Q: The site on Nocardia coenzyme PQQ synthesis protein D (PqqD) mixes a strand's polar backbone with greasy side chains and charges of both signs. How can a 94-residue minibinder pair with those polar groups while keeping water off the rest?

The target is: MSALTENLTAVVALRPHAVARVTNAGLTMLFDRAKGVMYELNESASTVVGLLAQEPRSLQDIIDALYSEFDGPQEEIAADIQAFIDEFATAGLLTVDAP

The starting binder is: SKKEIKNKIDEIIELIIEKYRGKEGNEEYIYLPGYAAFFLGLLFMMLDEVEENENPVEEVQKLLKILIEEFKKYGDSKEIMKKMKELEKLLESQ

The predicted pose of the binder on its target:
Amino acid sequence: MSALTENLTAVVALRPHAVARVTNAGLTMLFDRAKGVMYELNESASTVVGLLAQEPRSLQDIIDALYSEFDGPQEEIAADIQAFIDEFATAGLLTVDAP
Amino acid sequence: SKKEIKNKIDEIIELIIEKYRGKEGNEEYIYLPGYAAFFLGLLFMMLDEVEENENPVEEVQKLLKILIEEFKKYGDSKEIMKKMKELEKLLESQ
């Protein structure tokens, strides 16, 4: 898989053992019940995980949601989201599947 | 009231995050050590009971007892322990 634009229809989902909780501060804690560890997510990662906690989402839908919520170069937003998704998929917290 | 119980649980959650917010991570996230994950996991279970159960007090009390015992092993915060004891007293006043 080489081009990010070729993967925009890929479906991203939380694994069953990855549990998200929103705190009163508004940020998301992502709990890995399998490894017994927890992550405090920043605002953009919280948005991504918040969408996934509702239902699986295409990569395009995730990126579009971030474009509408965050100000900044769209190329940077897309790259940051892809890096986050790749990192957490590698950690076993997300799945990324072709439709 | 369930609102007061929830507020106390939320307060303890924020104190634990602040105390144990890790030094590891990047721009997207901060990693918390495993013992903090245990503390927060118990507190999130308490929130689930408050949100989902008509009568959450007994189960929250059980979880809080476990939390206090585990916190004594690893924690070094008089403030957090004080708040846990305040929650314990609030639960007893049901």

A: It starts with a short strand hydrogen-bonded alongside the target's, and two helices covering the neighboring surface. All the structures and binding changes here are computed from a model, not measured. Each variant makes swaps in the working design, the best binder so far.

Q: Binder Glu28 lies against target Phe84 near Asp80, and binder Leu32 touches target Met29 and Glu40. With Glu28Ile/Leu32Phe, does predicted binding drop?

A: No, it climbs, and both swaps enter the working design. Both positions keep their backbone hydrogen bonds. Ile28 still meets target Phe84 but puts no negative charge beside Asp80, while Phe32 adds packing against target Met38. Less repulsion, fuller packing or both could be responsible.

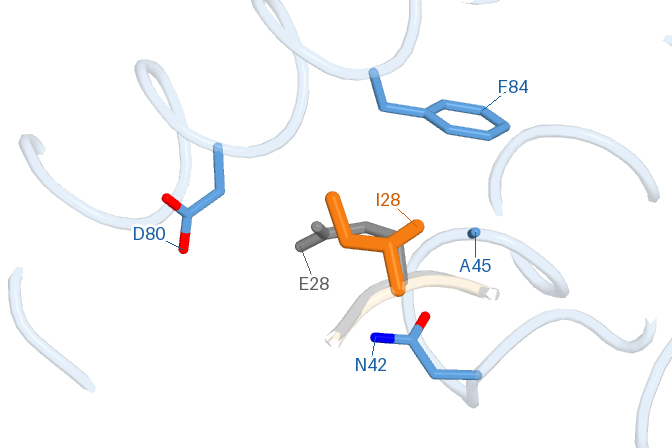
Glu28Ile beside target Asn42, Asp80 and Phe84, with the old side chain gray, the new one orange and target residues blue. Throughout, dashed lines are the polar contacts of just the one model drawn; some don't hold up in repeat predictions, and the text doesn't count them.

Q: Binder Asn26 grazes target Glu87. Binder Tyr29 hydrogen-bonds to that glutamate and nestles among target Tyr39, Leu41 and Phe88. Does Asn26Arg/Tyr29Met raise, lower or preserve modelled binding?

A: It lowers it. Arg26 gains a salt bridge to target Glu87, but Met29 loses the hydrogen bond and the contact with target Leu41. A flexible chain may fill this hollow less well than a ring, though either swap could carry the cost.

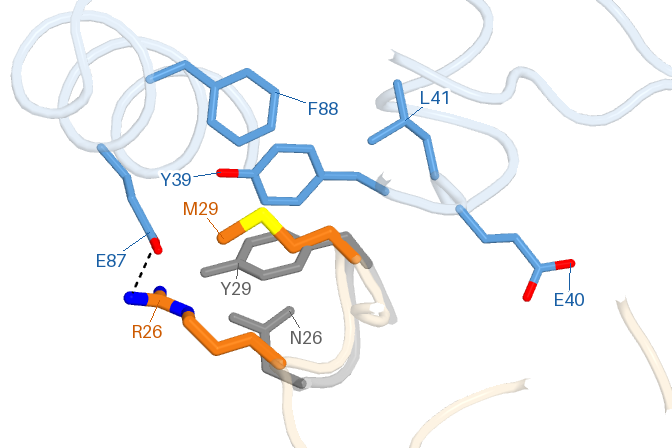
Asn26Arg/Tyr29Met with target Tyr39, Leu41, Glu87 and Phe88.

Q: Binder Arg21 forms a salt bridge with target Glu40, and binder Phe44 rests on the target's Arg21, Met29 and Met38. Does Arg21Asn/Phe44Tyr retain, exceed or fall short of the working design's predicted binding?

A: It falls far short, and no reliable bound arrangement emerges. Removing the positive charge or pushing a hydroxyl toward the methionines might hurt, but there are no dependable contacts to judge by.

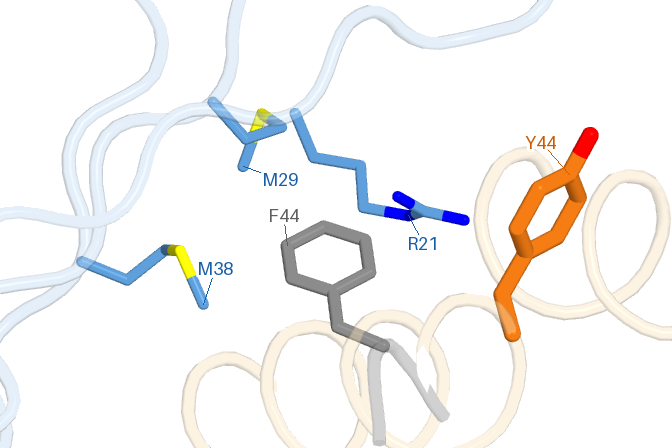
Phe44Tyr, laid onto the earlier design's pose, near target Arg21, Met29 and Met38.

Q: Binder Glu14 hydrogen-bonds to the backbone of target Asn24. Is Glu14Tyr expected to harm or help the complex?

A: It harms it. Tyr14 finds no lasting partner, although binder Ala37 picks up target Val37. The bulky ring probably suits this polar loop less well than glutamate does.

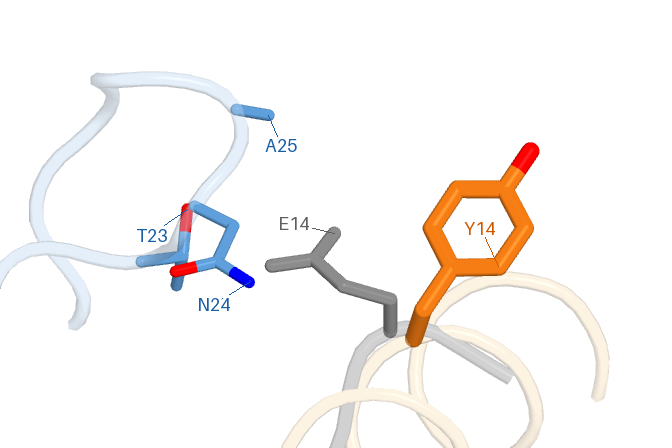
Glu14Tyr beside target Thr23, Asn24 and Ala25.

Q: Binder Ile28 touches target Phe84 and pairs its backbone with target Asn42. Does computed binding drop with Ile28Ser?

A: No, it holds steady, and the working design keeps isoleucine. Serine maintains both contacts. Elsewhere, binder Asn26 gains a hydrogen bond to target Glu87, and binder Glu14 loses its bond to target Asn24. Isoleucine's greasy bulk appears dispensable.

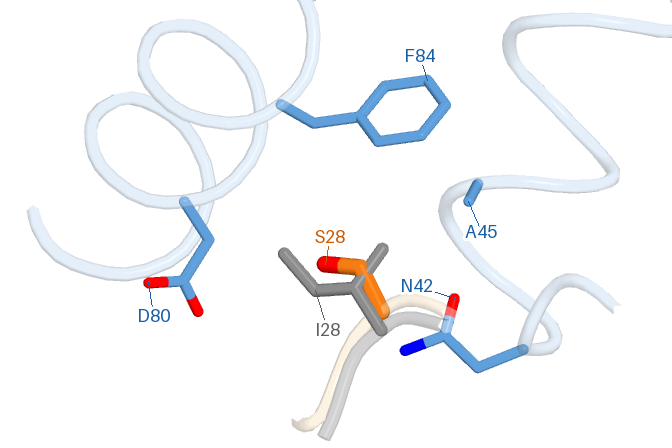
Ile28Ser with target Asn42, Asp80 and Phe84.

Q: Binder Ile17 and Phe44 both lean on target Met29, with Phe44 also covering target Arg21 and Met38. Does Ile17Thr/Phe44Ile raise, lower or preserve predicted affinity?

A: It lowers it. Thr17 only brushes target Met29 and Glu40, and Ile44 keeps target Arg21 and Met38 but loses Met29. Together, the smaller side chains probably leave that methionine poorly covered. Binder Lys6 also ends up near target Arg21, a like charge.

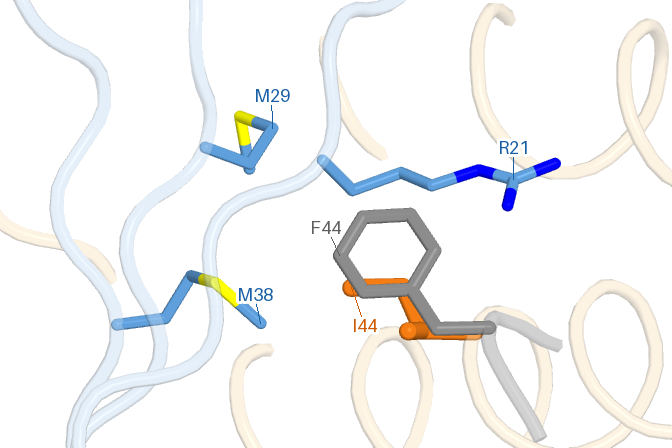
Phe44Ile against target Arg21, Met29 and Met38.

Q: Binder Ala37 sits against target Met38. Does Ala37Val match, beat or trail the working design in modelled binding?

A: It roughly matches it, so alanine stays. Val37 adds target Phe31, and binder Ile30 gains packing against target Glu40, but binder Phe32 loses its packing against target Met38. The gains and the loss may cancel.

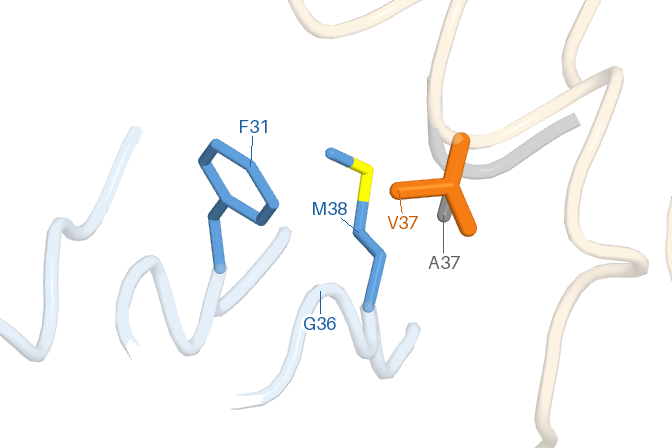
Ala37Val near target Phe31, Gly36 and Met38.

Q: Binder Glu14 bonds to the backbone of target Asn24, and binder Asp48 has a salt bridge to target Arg21. Is Glu14Gln/Asp48Trp harmful or helpful?

A: Harmful, by prediction. Gln14 hydrogen-bonds to target Thr23 and touches Asn24, while Trp48 trades the salt bridge for contact with target Val19. The new contacts apparently fail to replace what the acids provide, though each swap's share is unclear.

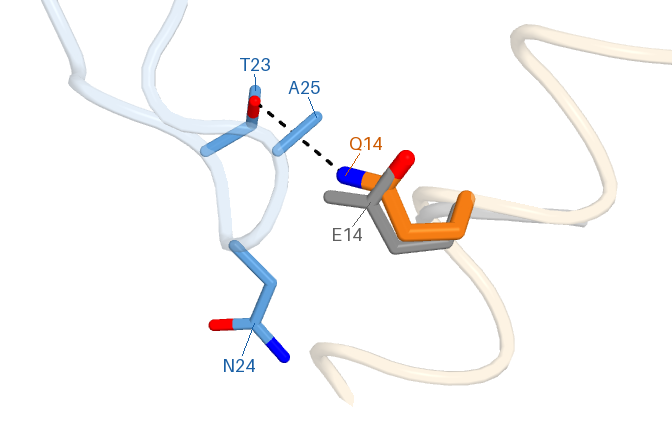
Glu14Gln beside target Thr23, Asn24 and Ala25.

Q: Binder Ile28 meets target Asn42 and Phe84, while binder Val50 has no consistent contact with the target. Does predicted binding drop with Ile28Tyr/Val50Ile?

A: No, it climbs, and both swaps are carried forward. Tyr28 keeps the earlier contacts, lies against target Asp80 and hydrogen-bonds to its backbone. Binder Asn26 also bonds to target Glu87. Ile50 remains off the interface, so tyrosine's reach and polar tip are the likelier explanation, although an effect within the binder is possible.

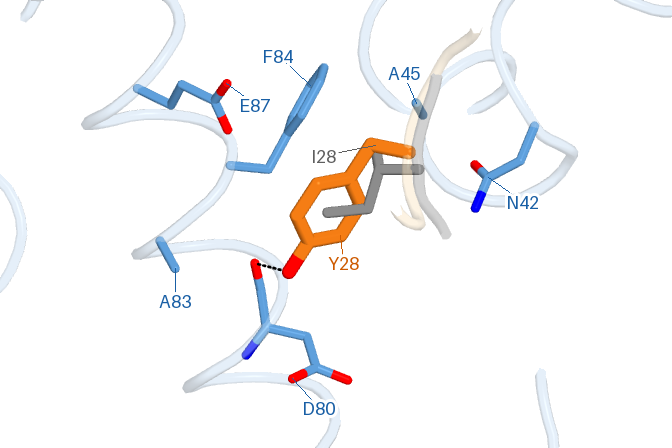
Ile28Tyr among target Asn42, Asp80, Phe84 and Glu87.

Q: Binder Tyr28 now spans target Asn42, Asp80 and Phe84. Does Tyr28Glu raise, lower or preserve computed binding?

A: It lowers it sharply. Glu28 still touches target Phe84 and even adds a hydrogen bond to Asn42, but the contacts with target Asp80 vanish. Losing the ring and returning an acid to an acidic neighborhood probably both count.

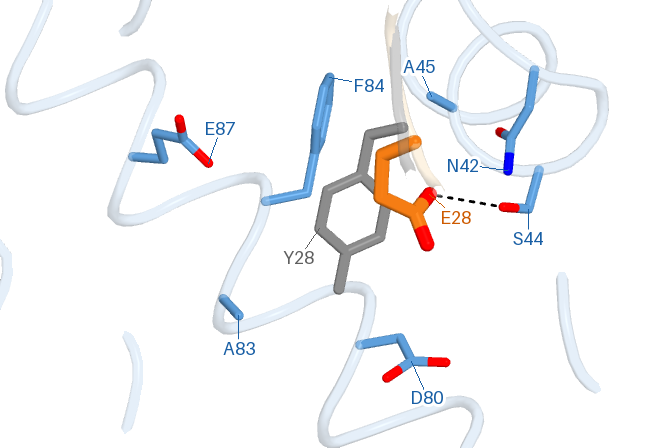
Tyr28Glu among target Asn42, Asp80 and Phe84.

Q: Binder Glu27 bonds through its backbone to target Asn42 and sits near the like charge of Asp80. Binder Glu51 has a salt bridge to target Arg21. Does Glu27Tyr/Glu51Met retain, exceed or fall short of the working design's expected binding?

A: It falls short by a wide margin. The binder cannot be placed with confidence, so contacts offer no explanation, and neither swap can be singled out.

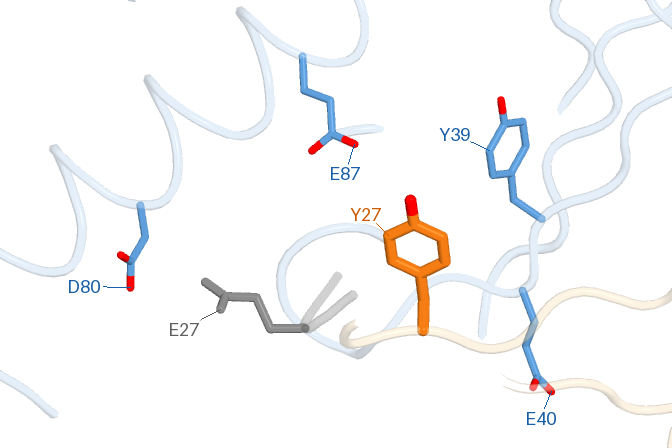
Glu27Tyr, laid onto the earlier design's pose, with target Tyr39, Glu40, Asp80 and Glu87.

Q: Binder Tyr31, on the strand, lies against target Tyr39. Is Tyr31Ile harmful or helpful to the modelled complex?

A: Helpful, and it joins the working design. Ile31 touches the same target tyrosine, so the contacts do not explain the gain. Beta-branched side chains favor strands, and isoleucine may steady this one.

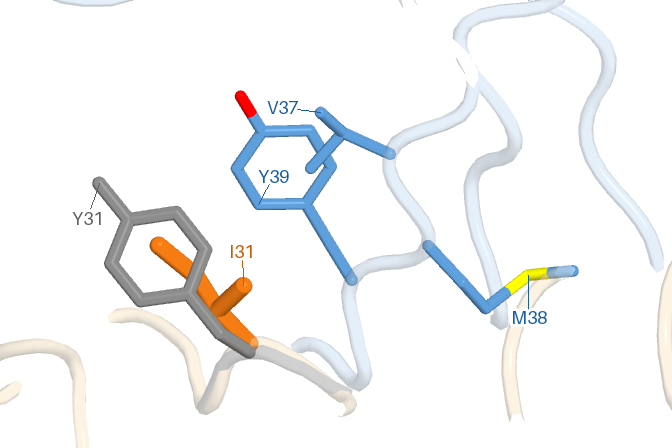
Tyr31Ile alongside target Val37, Met38 and Tyr39.

Q: Binder Leu47 rests against target Arg21. Does Leu47Val make predicted binding drop?

A: No, it holds about level, and leucine stays. Valine still reaches the arginine, which suggests that a shorter nonpolar side chain suffices.

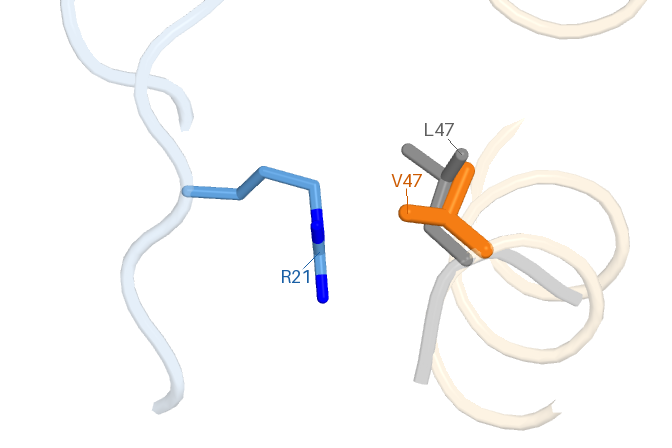
Leu47Val next to target Arg21.

Q: Binder Glu51 pairs its charge with that same target arginine. Does Glu51Ser raise, lower or preserve modelled affinity?

A: It preserves it, and glutamate stays. Ser51 makes no persistent contact, so this salt bridge seems to add little, perhaps because binder Asp48 also pairs with the arginine. That casts suspicion on binder Tyr27 in Glu27Tyr/Glu51Met, although methionine need not behave like serine.

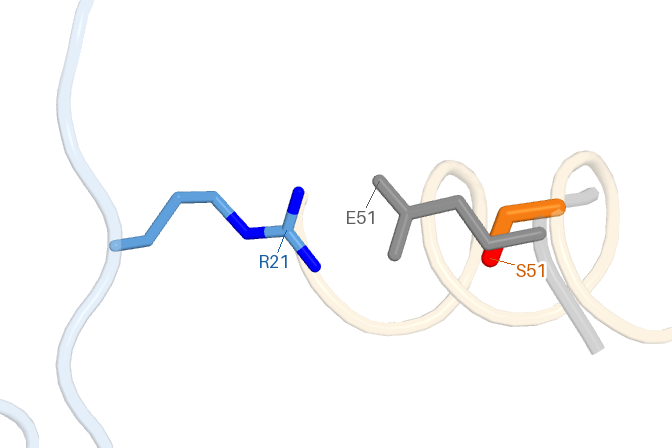
Glu51Ser with target Arg21.

Q: Binder Phe44 covers target Arg21, Met29 and Met38. Does Phe44Trp retain, exceed or fall short of the working design's computed binding?

A: It retains it, and phenylalanine stays. Trp44 keeps those partners and extends to target Val19, Ala20 and Phe31. The wider footprint brings no clear gain, possibly because phenylalanine already covers the surface that matters.

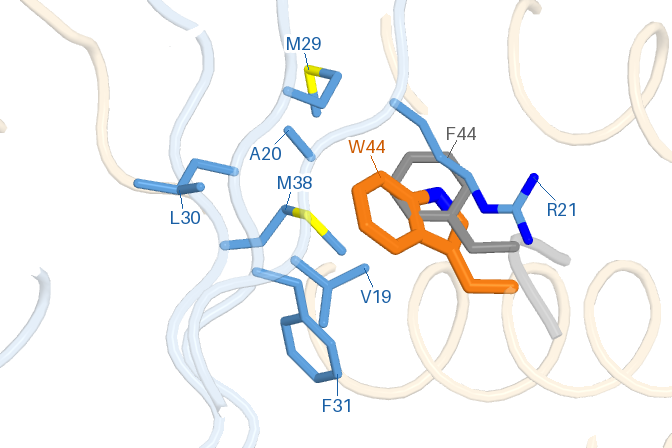
Phe44Trp among target Val19, Ala20, Arg21, Met29, Phe31 and Met38.

Q: Binder Tyr29 sits among target Tyr39, Leu41 and Phe88 and hydrogen-bonds to Glu87. Is Tyr29Lys predicted to be harmful or helpful?

A: Harmful. Lys29 forms a salt bridge with target Glu87 and still touches Tyr39 and Phe88, but like methionine it misses target Leu41. Filling this hollow seems to matter more than pairing with the nearby charge.

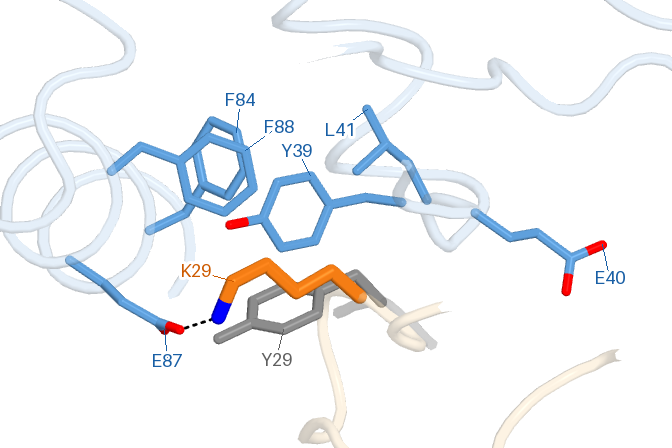
Tyr29Lys with target Tyr39, Leu41, Glu87 and Phe88.

Q: Binder Ile30 pairs backbone to backbone with target Glu40, and binder Leu40 touches target Met38. Does expected binding drop with Ile30Lys/Leu40Tyr?

A: Yes, steeply. Lys30 keeps the backbone bond, and Tyr40 reaches both target Met29 and Met38, but binder Phe44 loses target Met29. Tyrosine may crowd the phenylalanine aside, or lysine may support the strand poorly; this variant cannot separate the two.

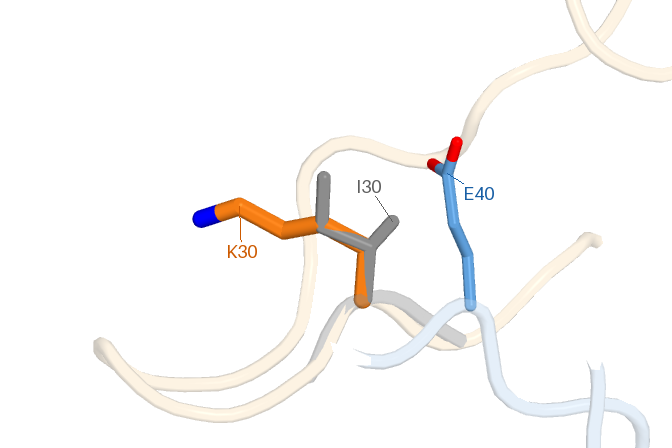
Ile30Lys beside target Glu40.

Q: Binder Phe32 contacts target Met29, Met38 and Glu40, sharing Met38 with binder Leu40. Does Phe32Ile/Leu40Met raise, lower or preserve predicted binding?

A: It lowers it. Ile32 keeps its backbone bond and both target methionines but loses target Glu40, while binder Met40 adds target Met29. The missing ring may be the cost, as may methionine's greater flexibility.

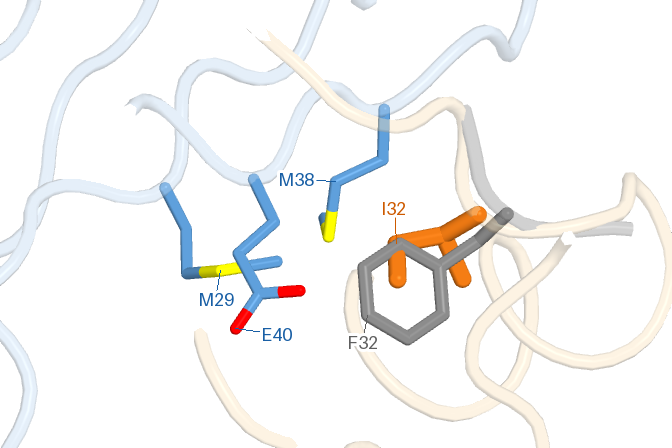
Phe32Ile against target Met29, Met38 and Glu40.

Q: Binder Tyr29 offers its ring to target Tyr39, Leu41 and Phe88, and its hydroxyl to Glu87. Does Tyr29Phe match, beat or trail the working design's modelled binding?

A: It about matches it, so tyrosine stays. Phe29 gives up the hydrogen bond but keeps all the packing, including target Leu41. Set beside the methionine and lysine variants, this suggests that the ring does most of the work.

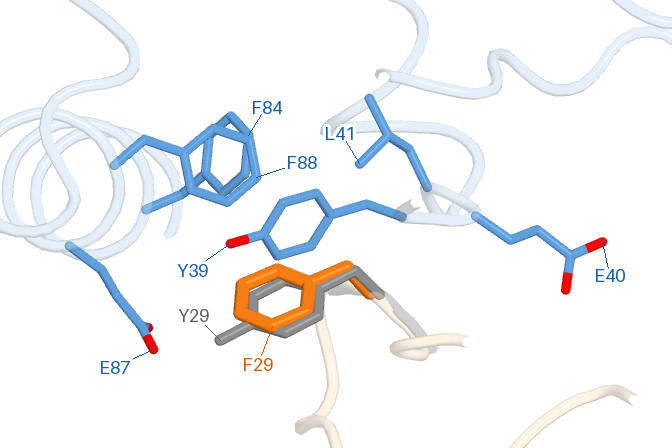
Tyr29Phe with target Tyr39, Leu41, Glu87 and Phe88.

Q: Which design ranks best overall?

A: The one carrying Glu28Tyr/Tyr31Ile/Leu32Phe/Val50Ile relative to the start. Its predicted binding is far better than the starting binder's, and its interface is modelled with confidence.

Its sequence is: SKKEIKNKIDEIIELIIEKYRGKEGNEYYIIFPGYAAFFLGLLFMMLDEIEENENPVEEVQKLLKILIEEFKKYGDSKEIMKKMKELEKLLESQ

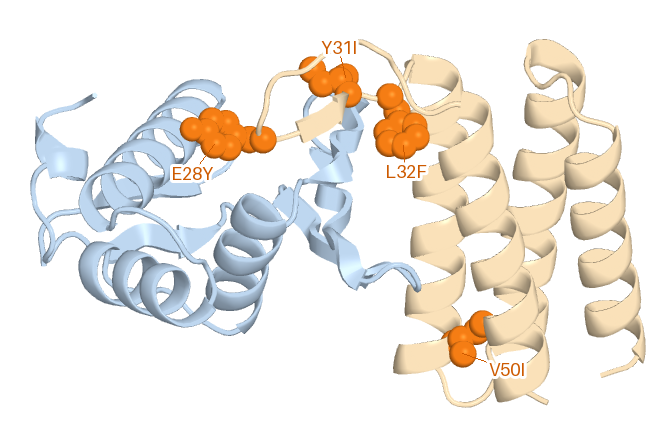
The whole final complex, with the target pale blue, the binder pale orange and side chains that differ from the start as orange spheres.

Q: What does this target want from a binder?

A: The predictions favor a binder whose backbone at positions 28, 30 and 32 pairs with target Asn42, Glu40 and Met38. Along that stretch, they favor tyrosine at 28 to reach target Asp80 and Phe84, tyrosine or phenylalanine at 29 to reach target Leu41, and isoleucine at 31 against target Tyr39.

Over target Met29 and Met38, they favor the nonpolar cover of binder Ile17, Phe32, Leu40 and Phe44, with tryptophan tolerated at 44, though most of that evidence comes from paired swaps. Around the edge, the best design keeps binder Glu14 at target Asn24, binder Arg21 at target Glu40 and binder Asp48 at target Arg21. There is more freedom at binder positions 37 and 47, which accept valine, and at 51, which accepts serine.

In the binder, the predictions argue against an acid at 28, a flexible chain in place of the ring at 29, and tyrosine at 14. Arg21Asn/Phe44Tyr, Glu27Tyr/Glu51Met and Ile30Lys/Leu40Tyr are especially costly as pairs. Near target Glu87, they favor keeping the aromatic packing over trading it for a salt bridge.